Shaping a minibinder against a pentatricopeptide repeat protein

The target was a pentatricopeptide repeat-containing family protein from Pentapetalae, possibly one domain of it: MKTRNVSPTVYTYVVLINALCKENRLNEARDFLEQIKNSSIIPKPFMYNPVIDGFCKAGNVDEGNVILKEMEEKRCDPDKVTFTILIIGHCVKGRMFKLHSNGC

The starting design was a 69-residue minibinder: MSSEKSEEEEKALRREMQSQKRALREVAKWWLKRAKSEDEAEEALELLEEAEEILQEAFKEAFKERFSS

Folding the sequences together gives this model.
Amino acid sequence: MKTRNVSPTVYTYVVLINALCKENRLNEARDFLEQIKNSSIIPKPFMYNPVIDGFCKAGNVDEGNVILKEMEEKRCDPDKVTFTILIIGHCVKGRMFKLHSNGC
Amino acid sequence: MSSEKSEEEEKALRREMQSQKRALREVAKWWLKRAKSEDEAEEALELLEEAEEILQEAFKEAFKERFSS
């Protein structure tokens, strides 16, 4: 069986990133962000935002902030969706302190 | 004995609350530097204010749960 080389497109990356995030496969979604770094595709906030949102909803807002810094290093300016996701992510983390306190 | 343990736990929780508030404010400051309009800057400040209230309420509940009988 012959395997053909398939050139990734922005559409392909967006579909795969969103699918991985919906399945909570966030590390694999991050791997796709690394592939964008190694390609001719200019990274855009809509490629990063689903990954940041996924980590924030999982309660890992710290990883979301790491990705925010990576956006700036890659000359991808965060947009208001990016900032909104992260600010809401801190609310999710705060609510997790409330859940942990219920065990007492 | 238990009052020393309770004080240490209270200090740790206060430290974590302040750390979370600082991180939240840093994101909002970054957004304000990049806001393209007065309306967007107002959105950022409104969301920050709401987020700080939610965070503060969550920590108040955590304090009540751990340090009230």

The binder laid two helices across the target. At one end of the site were the target's charged E72, D77 and K80, in the middle its nonpolar F83 and I87, and farther along H90, C91 and a loop carrying F97. The structures and outcomes were all computed, so every effect on binding is a prediction. Each step was compared with the best design so far, the reference.

We began with E16->Q, and predicted binding stayed about level. The binder's E16, on the first helix, had rested against target F97, while glutamine found no steady partner. That contact apparently mattered little here, and the starting design remained the reference.

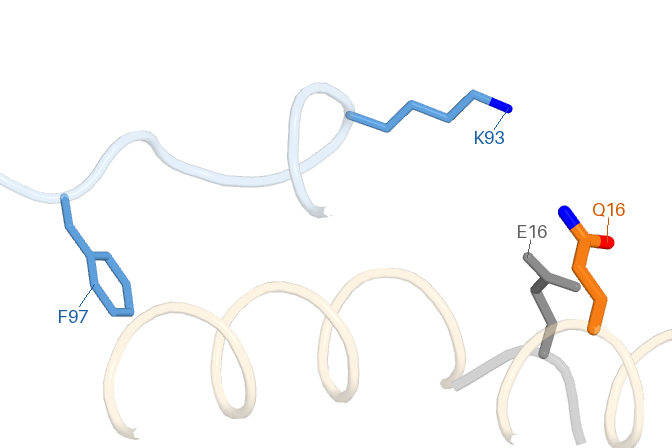
E16->Q near target K93 and F97, with the old side chain in gray, the new one in orange and target residues in blue. In every panel, a dashed line is a polar contact in that particular model; the text counts only contacts that most of the models share.

Next came E16->V + R34->G + L47->M + L55->D, and predicted affinity worsened greatly. The binder's R34 had formed salt bridges with target E72 and D77, which glycine cannot do, and glycine also tends to loosen a helix. That was one plausible cause, but the variant had no reliable placement and no replacement could be singled out.

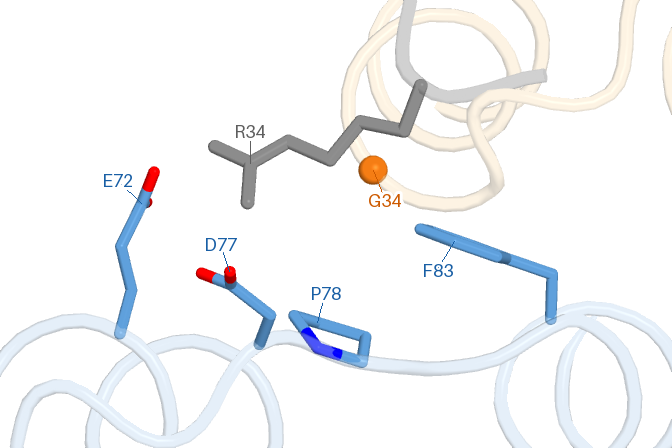
R34->G laid onto the earlier pose, beside target E72, D77, P78 and F83.

The model said L47->I + R66->Q weakened the interface severely. On the second helix, L47 had packed against target T84 and I87, whereas R66 only grazed target S101. Isoleucine branches close to the backbone and may have fitted poorly, though the pair came together and the resulting complex was too uncertain to tell.

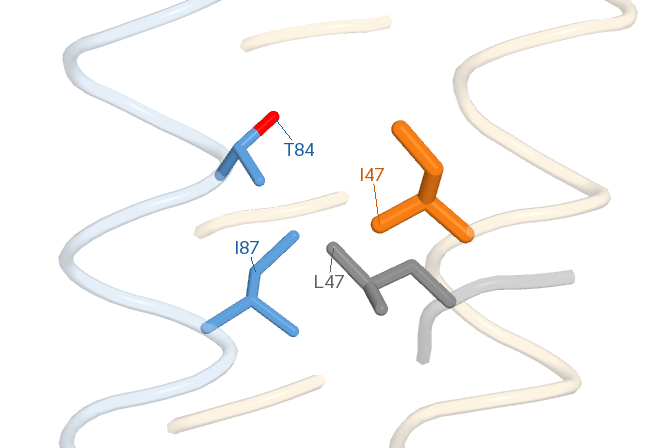
L47->I beside target T84 and I87.

The E16->L + W30->Y + W31->E + E65->L variant was predicted to bind far less strongly, and it had no dependable pose. The binder's W30 had covered target L68, K69, E72 and F83, and W31 had covered K80, F83 and I87. Putting a charge in place of a ring on that largely nonpolar surface may have been costly, although the other replacements could have contributed.

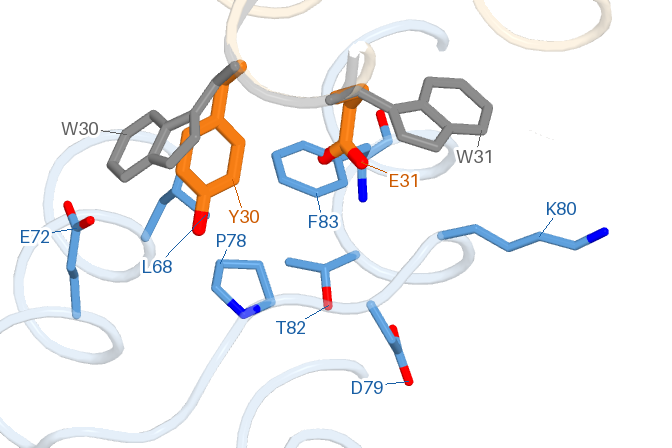
W31->E + W30->Y laid onto the earlier pose, near target L68, E72, K80 and F83.

With L55->F alone, predicted binding went down. The binder's leucine had only brushed target H90 and G94. The larger ring gave no trustworthy complex, so contacts could not explain the loss.

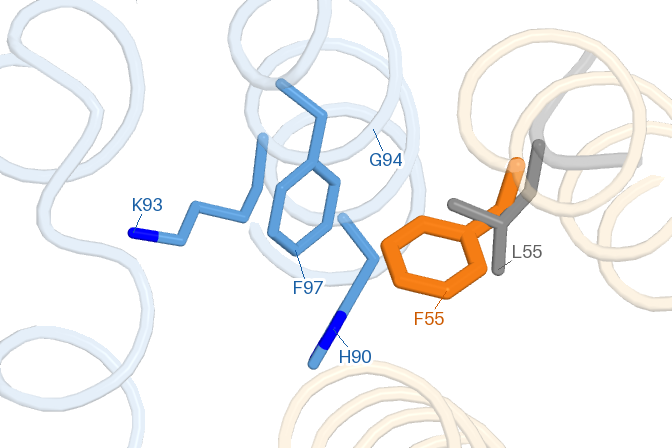
L55->F near target H90, K93, G94 and F97.

Then came A58->Q, and computed affinity improved. This second-helix alanine had sat against target G94. Glutamine reached farther, hydrogen bonding to the backbone of target C91 and packing against F97. A neutral amide can satisfy an exposed backbone group without burying a charge, which likely explained the gain. This design became the reference.

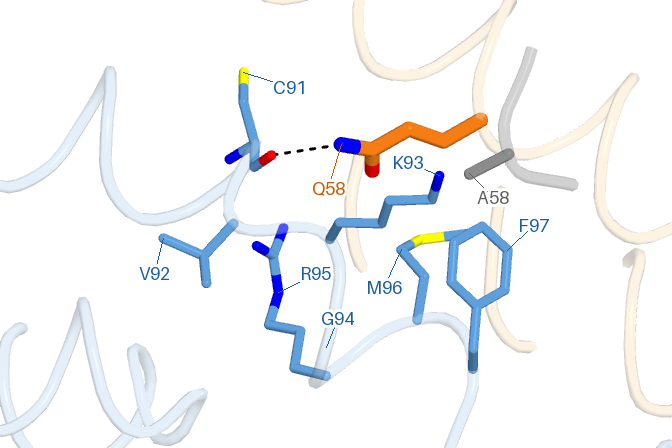
A58->Q among target C91, G94, M96 and F97.

The model said E16->Q + R34->Y strengthened the interface, and both were carried forward. In the reference, E16 had no steady partner, but Q16 now lay against target M96 and F97 and hydrogen bonded to the F97 backbone. Tyrosine gave up arginine's salt bridges, instead hydrogen bonding to target E72 and packing across E72, D77, P78 and F83. E16->Q had been neutral earlier, but in a different background, so the credit could not be divided.

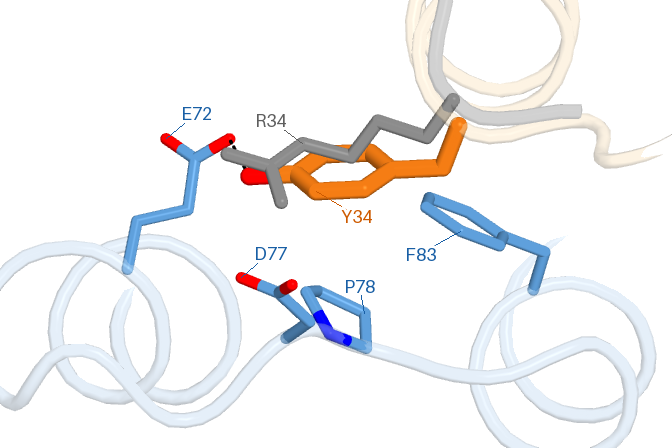
R34->Y beside target E72, D77, P78 and F83.

Tried on this new reference, the L55->F variant was expected to bind less strongly. The binder's leucine had by now settled against target M96, whereas the ring lay against H90 instead. Both attempts suggested that leucine's size and shape suited this position better.

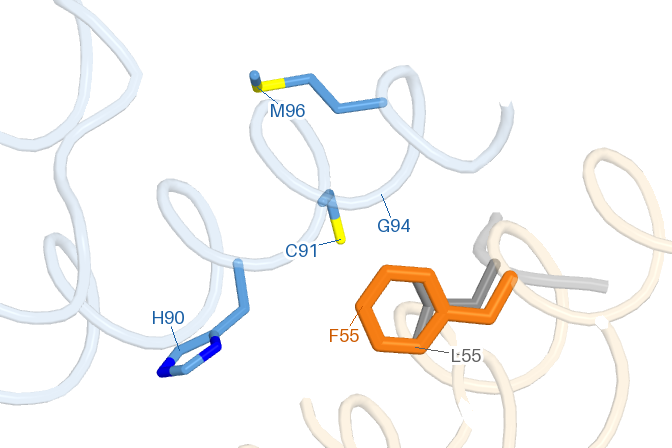
L55->F near target H90, C91, G94 and M96.

With W30->R + Y34->S + E40->K + Q58->E, predicted binding fell steeply, and no convincing pose emerged. The binder lost two rings that had packed on target F83 and hydrogen bonded to E72. It also gained a lysine near target K80, and a glutamate that could not donate a hydrogen bond as Q58 could. Any of these might have hurt.

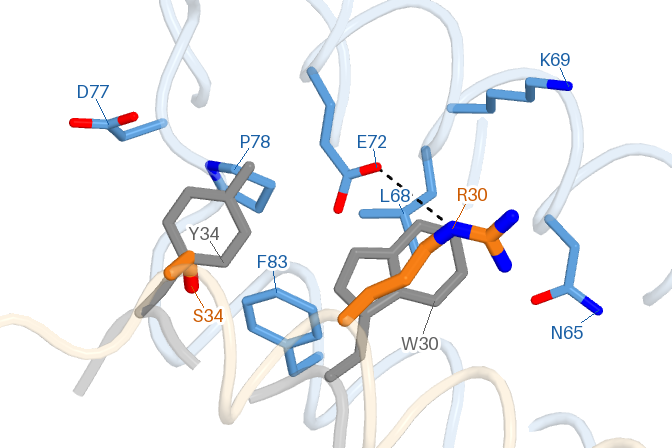
W30->R + Y34->S near target L68, E72, D77 and F83.

We moved to L24->Y + Y34->V + A51->L + F59->Y, and modelled affinity worsened sharply. The binder's L24 had packed on target I87 and H90, with A51 lightly touching I87 and C91. Enlarging both may have crowded the middle, while valine lacked the reach and hydroxyl of Y34. Without a credible complex, these remained guesses.

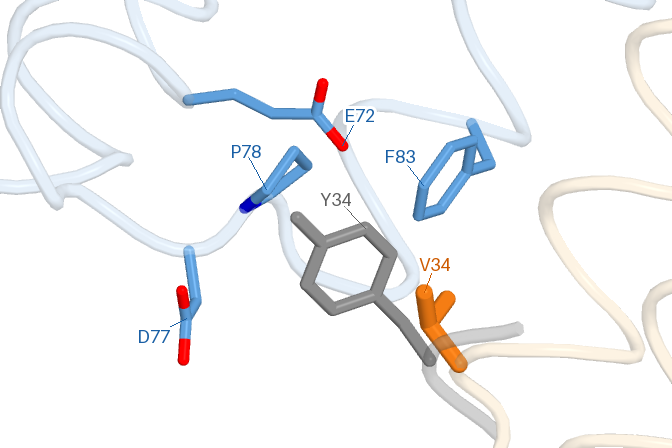
Y34->V laid onto the earlier pose, beside target E72, D77, P78 and F83.

The model said L47->A weakened the interface. Leucine had filled the space against target T84 and I87, while alanine scarcely reached I87. Elsewhere, the binder's W30 lost its hydrogen bond to target E72. Since the isoleucine and methionine variants had also fared badly, albeit alongside other changes, leucine's particular shape may have mattered as well as its bulk.

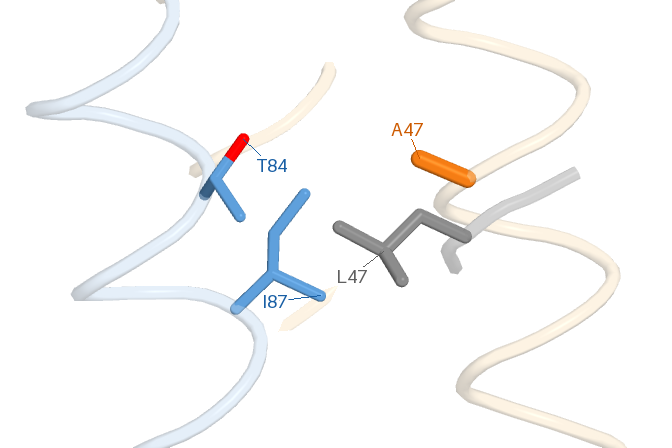
L47->A beside target T84 and I87.

The F59->H variant was predicted to bind less strongly. The binder's phenylalanine had packed against target F97, and the smaller, more polar histidine held no steady contact. Binder residues L13, Q16 and A62 also lost their packing on F97, suggesting that F59 helped hold a whole cluster around that ring.

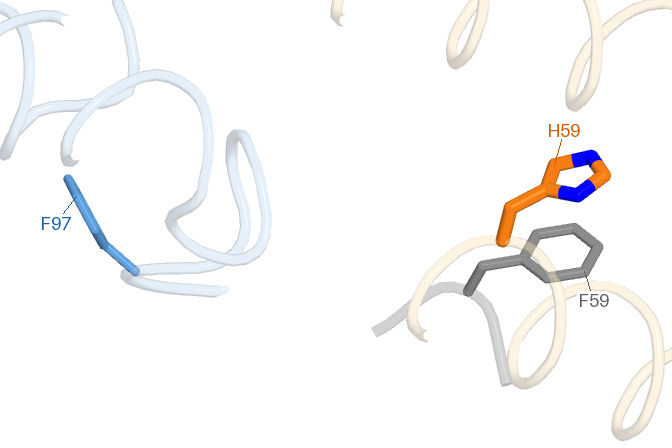
F59->H beside target F97.

With A23->H + L24->T, predicted binding dropped a long way. Threonine kept the contact with target I87 but lost the one with H90. At binder position 23, alanine had just grazed target H90, and histidine just grazed target V61 and D62. Thinner nonpolar packing at the center was a plausible cause, though neither replacement was tested alone.

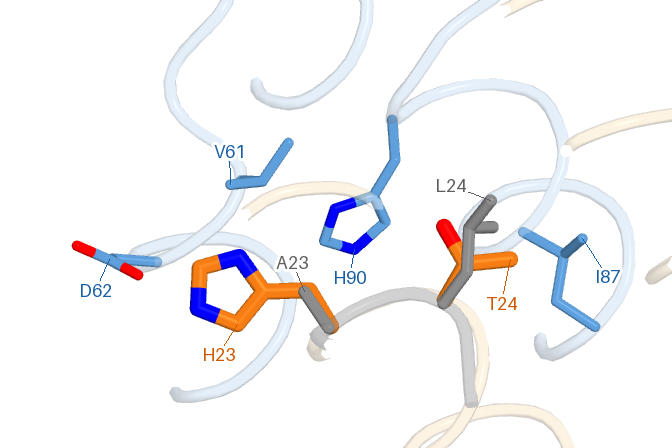
L24->T + A23->H near target V61, D62, I87 and H90.

For E9->F + A12->E + V27->E + A62->G, expected affinity worsened greatly, and the placement was unreliable. The binder's V27 had packed on target I87 and its A62 on F97, while E9 and A12 hardly reached L99. A charge against I87 and a glycine within the second helix were both reasonable suspects.

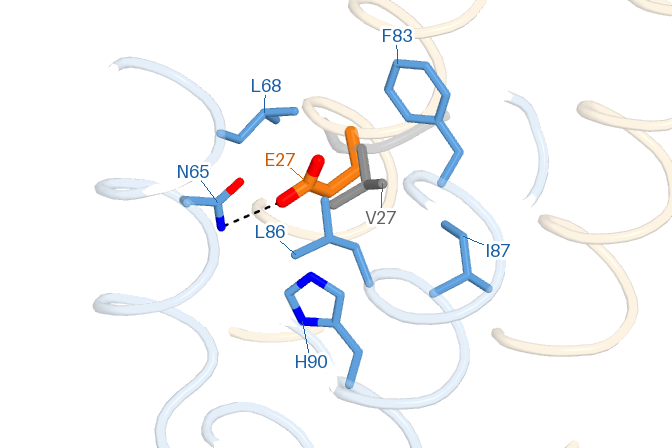
V27->E near target F83, L86, I87 and H90.

The model said W30->Y + Q58->I weakened the interface. Tyrosine kept target F83 but lost tryptophan's contacts with L68, K69 and E72. Isoleucine lay against target G94, R95 and K98, giving up the F97 contact and the hydrogen bond to the C91 backbone. Either loss could have mattered.

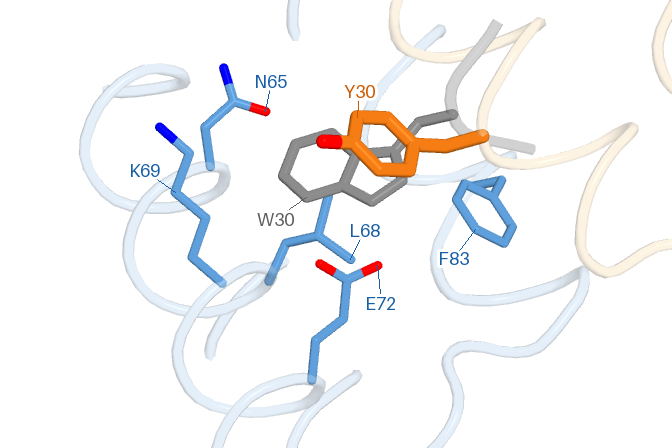
W30->Y near target L68, K69, E72 and F83.

The K5->E + A12->E + V27->L + W30->M variant was predicted to bind more strongly, and it became the reference. Leucine extended valine's contact with target I87 to L86. Methionine lost the hydrogen bond to target E72 and the contact with K69 but still packed on L68, E72 and F83, so tryptophan was evidently dispensable here. The binder's E12 now lay against target L99, Q20 gained a hydrogen bond to target H90, and position 5 still had no steady contact. Fuller nonpolar packing may have helped, but no replacement was isolated.

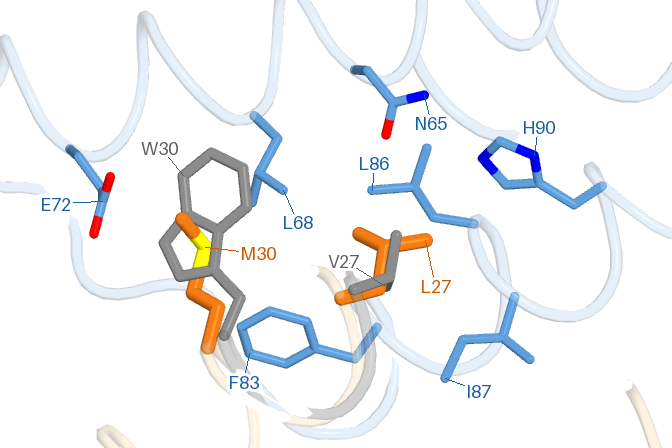
W30->M + V27->L near target L68, E72, F83, L86 and I87.

That design was the best overall, with a confidently modelled interface and far better predicted binding than the start. It carried K5->E + A12->E + E16->Q + V27->L + W30->M + R34->Y + A58->Q: MSSEESEEEEKELRRQMQSQKRALRELAKMWLKYAKSEDEAEEALELLEEAEEILQEQFKEAFKERFSS

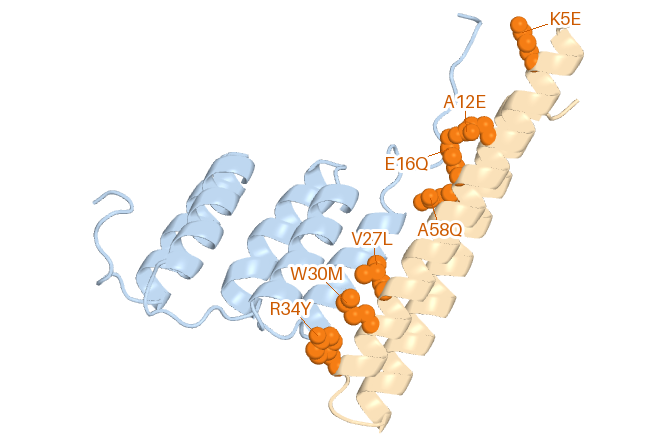
The final complex, with the target in pale blue, the binder in pale orange and the side chains that differ from the start as orange spheres.

For this target, the predictions favored a nonpolar core of binder L24, L27, M30, W31 and L47 over the target surface formed by L68, F83, L86 and I87. At the charged end, the best design placed Y34 against target E72 and P78, and paired E43 with target K80. At the loop end, the predictions favored leucine at binder position 55 and phenylalanine at 59 against target M96 and F97, with glutamine at 58 reaching the C91 backbone. Q16 made similar backbone bonds to the target loop, though its separate benefit was not established.

The clearest things to avoid, each tested alone, were shrinking binder L47 to alanine, enlarging L55 to phenylalanine and trading F59 for histidine. On weaker evidence from combined replacements, the predictions also disfavored charges in the nonpolar core, glycine in the helices, small side chains at 24 or 34, and losing the amide at 58.